# Tuning a nanobody against a Fusobacterium mannose transporter subunit

The target was PTS mannose transporter subunit IIC from an unclassified Fusobacterium.

Target sequence: MGNQIWVAVLCHGNWGKELIEDIKKLFGLKNKFLVFPLLPNMSVEEYREEVEKVLKVAPQNTILISDLYGGTTSNTAIYLGIKYNLNAISGLSFSVILEIDKEEKVEKILEVLFLKQNKNVICVNLIEEFKKI

Starting nanobody, numbered sequentially rather than by an antibody scheme: QVQLQESGGGLVQAGGSLRLSCAASGSISSFDIIGWYRQAPGKLRELVAAITNDGGTLYADSVKGRFTISRDNAKNTVYLQMNSLKAEDTAVYYCNALDFGGPDGYKYWGQGTQVTVSS

Every structure and binding outcome here was computed, not measured.

## 1. F100T and G102T

The CDR3 changes F100T and G102T gave a poorer predicted binder than the starting design, which remained the baseline. F100 had rested against target N75 and Y79. Threonine kept N75 and hydrogen-bonded to target R48 but lost Y79, while T102 added a backbone hydrogen bond to N75. Binder L98 also came away from target F130 and I133. The new polar contacts apparently did not repay the lost packing.

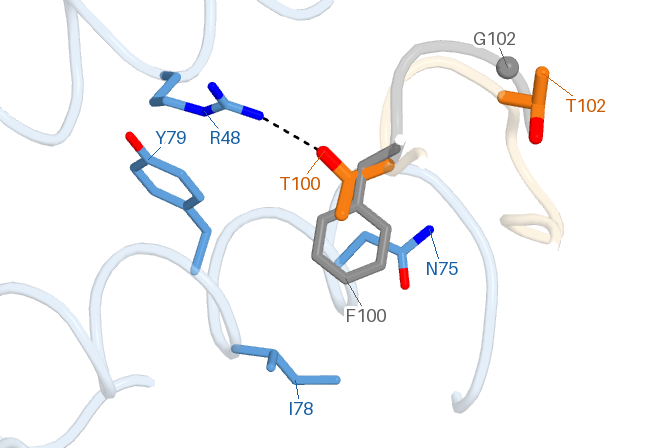
F100T and G102T beside target R48, N75, I78 and Y79, with old side chains gray, new ones orange and target residues blue. Dashes in these pictures mark polar contacts in a single prediction; the discussion ignores those that don't recur across predictions.

## 2. T52I and F100N

The candidate with T52I and F100N came out behind in the prediction. In CDR2, I52 kept target Y79 and I82 and added K83. N100 met target V44 and hydrogen-bonded to N75 but gave up Y79, and binder L98 again lost its packing. Removing the aromatic ring was a plausible cost, although neither change was tested alone.

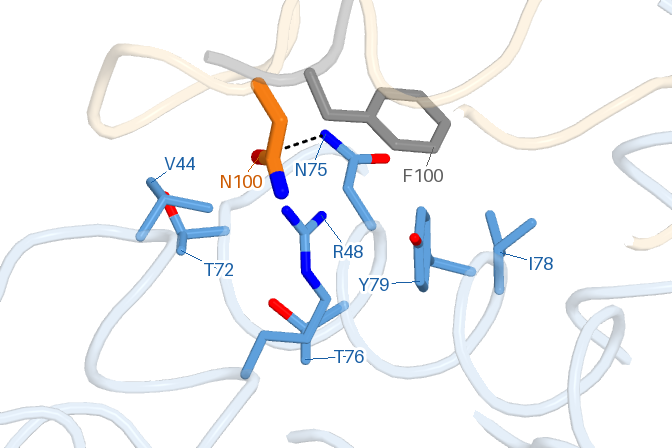
F100N among target V44, R48, T72, N75, T76, I78 and Y79.

## 3. D54G and N96F

D54G with N96F made a better predicted binder and became the baseline. At the base of CDR3, N96 had only grazed target I133, whereas phenylalanine packed against both F130 and I133, even as binder L47, A50 and L98 loosened from F130.

In CDR2, glycine surrendered a salt bridge to target K83 and a hydrogen bond to Y79, but also removed a negative charge near target E52. The new hydrophobic contact, relief of repulsion or both could explain the gain.

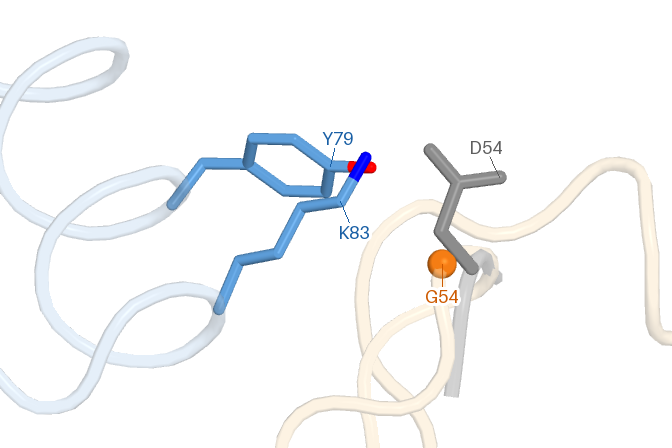
D54G beside target Y79 and K83.

## 4. A50G and G56N

Together, A50G and G56N were predicted to be very harmful. In the baseline, these CDR2 residues made only glancing contacts, A50 with target F130 and G56 with target I82 and K83. The candidate could not be placed reliably on the target, so no new contacts were available to explain the drop.

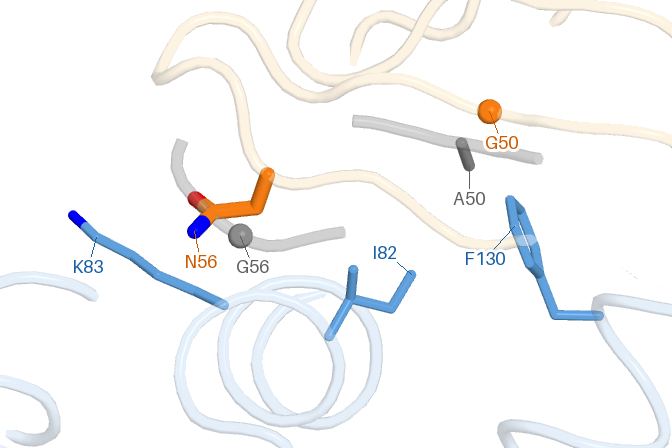
G56N and A50G with target I82, K83 and F130.

## 5. T52N, F100I and G102L

Combining T52N, F100I and G102L produced a much poorer predicted binder. N52 hydrogen-bonded to the backbone of target Y79 but lost I82. I100 kept target N75 and Y79 while trading I78 for V44, and L102 preserved a backbone hydrogen bond to N75. Farther away, binder R45 and F96 both released target I133. Those losses may have mattered, but the mixed contacts did not single out a cause.

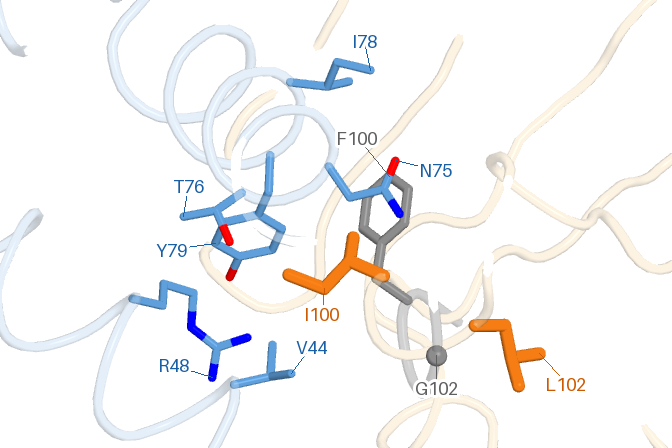
F100I and G102L near target V44, R48, N75, T76, I78 and Y79.

## 6. G102S, D104S and Y106S

The CDR3 candidate G102S, D104S and Y106S came out ahead in the prediction, and all three serines were carried forward. Position 102 lost its backbone hydrogen bond to target N75, S104 merely brushed target G70, and position 106 had no stable contact before or after. Binder A50 regained its packing against target F130, but otherwise the contacts offered little explanation.

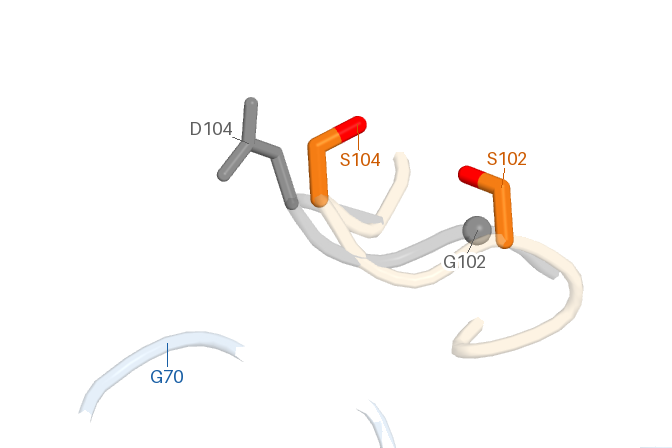
G102S and D104S with target G70.

## 7. G54L and P103A

G54L plus P103A fell far behind the new baseline in the prediction. L54 reached target K83, but A103 lacked the backbone hydrogen bond that P103 had made to target N75, and binder F100 lost target I78. Proline restricts backbone motion, so it may have held CDR3 in a useful shape.

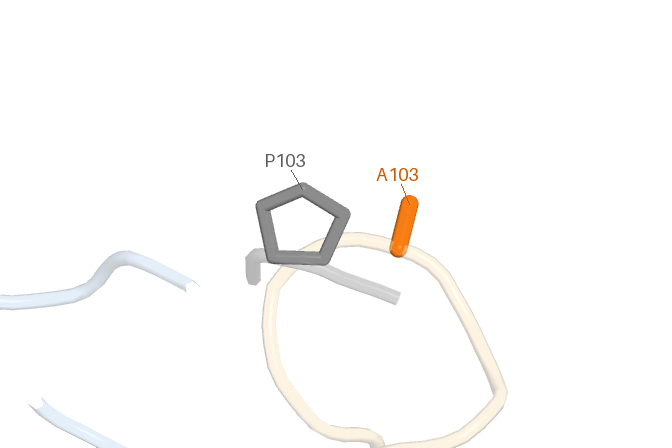
P103A, with the old binder laid onto the new pose and no target residue near enough to draw.

## 8. G54L and P103I

Pairing G54L with P103I also gave a much poorer predicted binder. I103 only skimmed target G70, G71, T72 and N75, without restoring the hydrogen bond, and binder F100 again lost target I78. Because this candidate and the previous one both added L54 and removed proline, the two effects could not be separated.

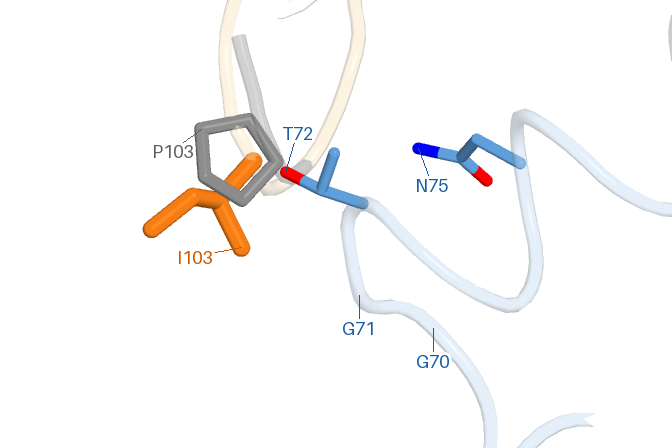
P103I beside target G70, G71, T72 and N75.

## 9. I34T and L98W

I34T and L98W were jointly predicted to be helpful and entered the baseline. L98 had scarcely reached target F130, while the larger tryptophan spanned N75, I78 and F130. Binder I33 gained packing with target Y79, binder L47 recovered F130, and the G54 backbone hydrogen-bonded to Y79.

Position 34 in CDR1 made no stable target contact in either form. The broad indole ring therefore seemed the likelier contributor, though an indirect effect of T34 remained possible.

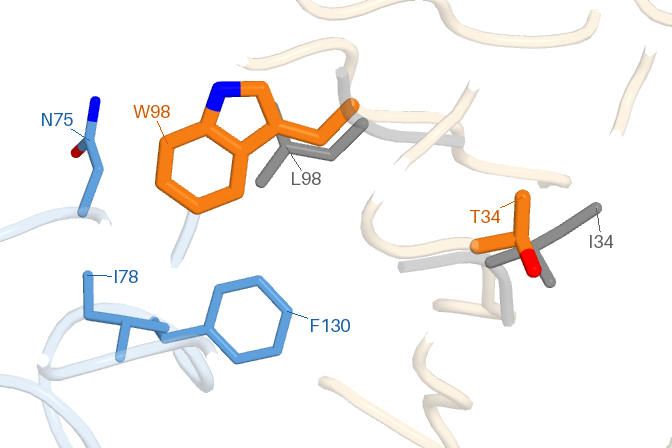
L98W and I34T with target N75, I78 and F130.

## 10. L58I and W98R

With L58I and W98R, the candidate was a far poorer predicted binder. L58 had touched target I82, I127, F130 and K131, but isoleucine, which branches nearer the backbone, kept only I82 and K131. R98 made just marginal contact with target N75 and F130. Both changes thinned the packing around F130, where a flexible, charged arginine probably made a poor substitute for tryptophan.

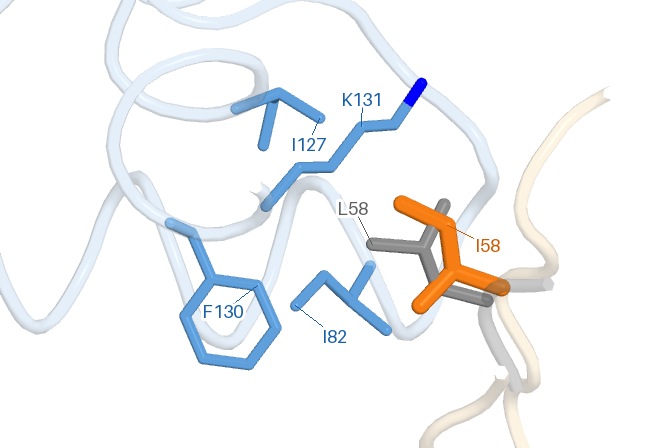
L58I beside target I82, I127, F130 and K131.

## 11. D32N, T52I and G54F

The set D32N, T52I and G54F was predicted to be strongly harmful. Neutralizing D32 in CDR1 removed its salt bridge to target R48, and its packing against Y79 went too. I52 exchanged target I82 for N75, while F54 landed on target V44. These new partners suggested that the nanobody had shifted, perhaps for want of the anchoring charge pair.

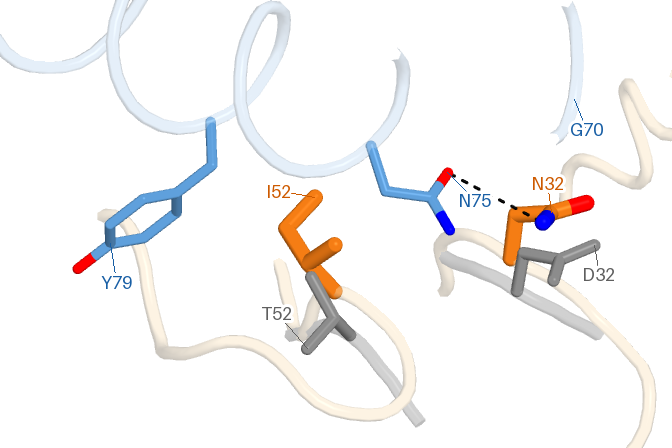
T52I and D32N near target G70, N75 and Y79, with the old binder laid onto the new pose.

## 12. G54F and F100K

G54F with F100K came out far behind in the prediction. F54 leaned on target K83 but lost glycine's backbone hydrogen bond to Y79. K100 left target N75 and Y79 and formed a salt bridge with target E45, which also put it near the positive R48. Framework residues R45 and L47 of the binder lost hydrogen bonds to the target backbone. The new salt bridge and hydrogen bonds gained elsewhere seemingly could not compensate.

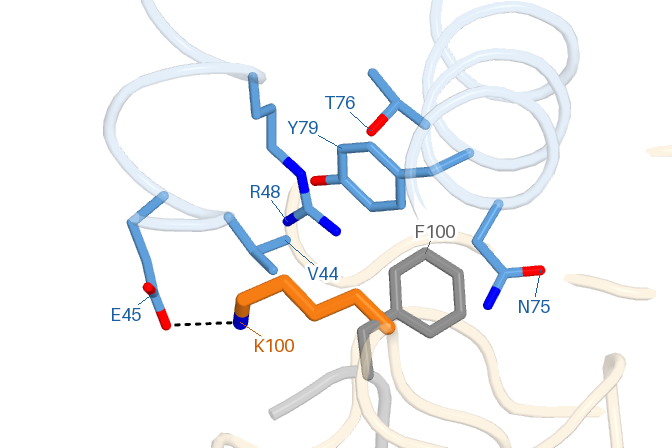
F100K among target V44, E45, R48, N75, T76 and Y79.

## 13. G56L and T57S

The CDR2 changes G56L and T57S yielded a much poorer predicted binder. L56 settled against target K83, and S57, like threonine before it, hardly touched target I82. Binder G54 lost its hydrogen bond to target Y79, and binder L58 lost target I127. The loop may have moved, but these modest differences did not explain so large a drop.

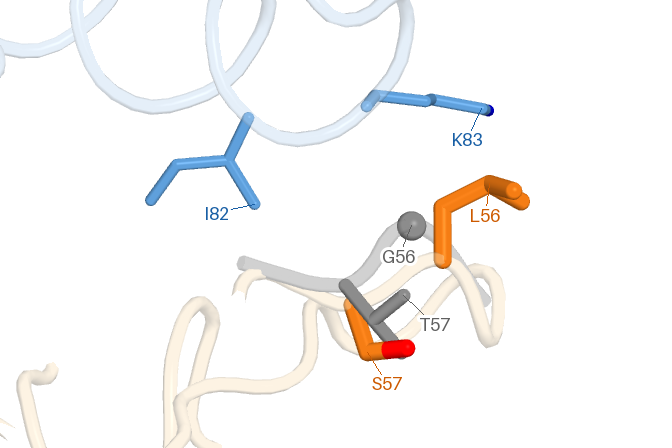
G56L and T57S beside target I82 and K83.

## 14. G56L, L58F and F100P

G56L, L58F and F100P were predicted to be very harmful in combination. No trustworthy pose emerged, so the cause was uncertain. The changes replaced two well-packed side chains, L58 against target I82, I127, F130 and K131, and F100 against target V44, N75 and Y79.

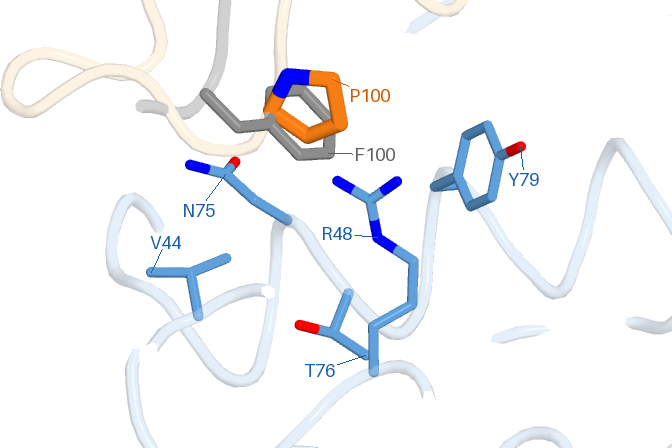
F100P with target V44, R48, N75, T76 and Y79.

## 15. T52L and G56F

T52L with G56F was predicted to be harmless, finishing about level, and the baseline was kept. L52 retained target Y79 and I82, and both new side chains met target K83. Binder G54 lost its hydrogen bond to Y79 and binder L58 lost target I127, just as in candidate 13. Neither those losses nor bulk at position 56 therefore seemed enough to explain that earlier result.

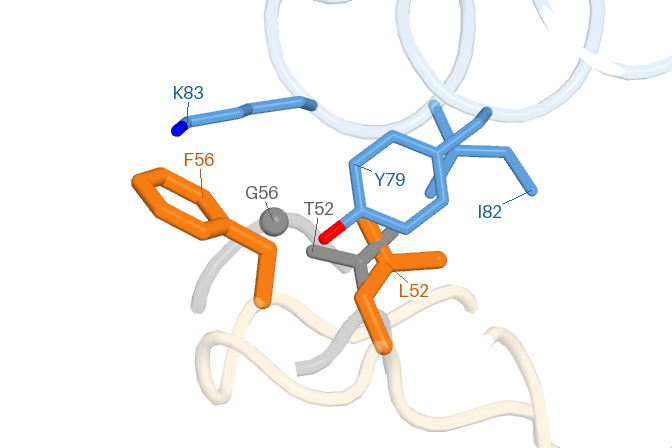
T52L and G56F beside target Y79, I82 and K83.

## The best design and what the predictions favored

Candidate 9 was the best overall and a far better predicted binder than the start, with a confidently modelled interface. It carried I34T, D54G, N96F, L98W, G102S, D104S and Y106S.

Final sequence: QVQLQESGGGLVQAGGSLRLSCAASGSISSFDITGWYRQAPGKLRELVAAITNGGGTLYADSVKGRFTISRDNAKNTVYLQMNSLKAEDTAVYYCFAWDFGSPSGSKYWGQGTQVTVSS

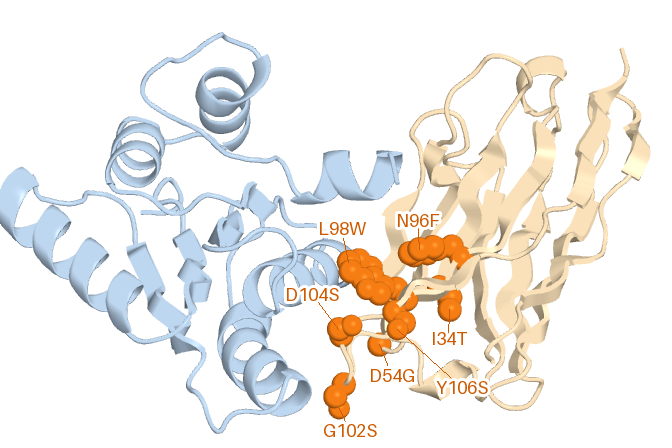
The final complex, with the target pale blue, the binder pale orange and side chains that differ from the start as orange spheres.

The predictions favored hydrophobic cover over the target's helices and terminal I133. In CDR3, this meant aromatic side chains: F96 against target F130 and I133, W98 across N75, I78 and F130, and F100 against V44, N75 and Y79. Binder L58 bridged target I82 and the F130 helix, while the nanobody's framework residues Y37, R45, L47 and W109 held the target's C-terminal end through packing and hydrogen bonds to its backbone.

Around that core, the favored design kept an acidic D32 opposite target R48, N53 and a small G54 at target Y79, and P103 at target N75. Binder positions 52 and 56 tolerated leucine and phenylalanine as a pair.

The predictions argued against replacing binder F100, L58 or P103, neutralizing D32, putting arginine at 98, or placing a large hydrophobic residue at 54. Each was tested only alongside other changes, so the repeated setbacks involving positions 100 and 54 were the firmest warnings.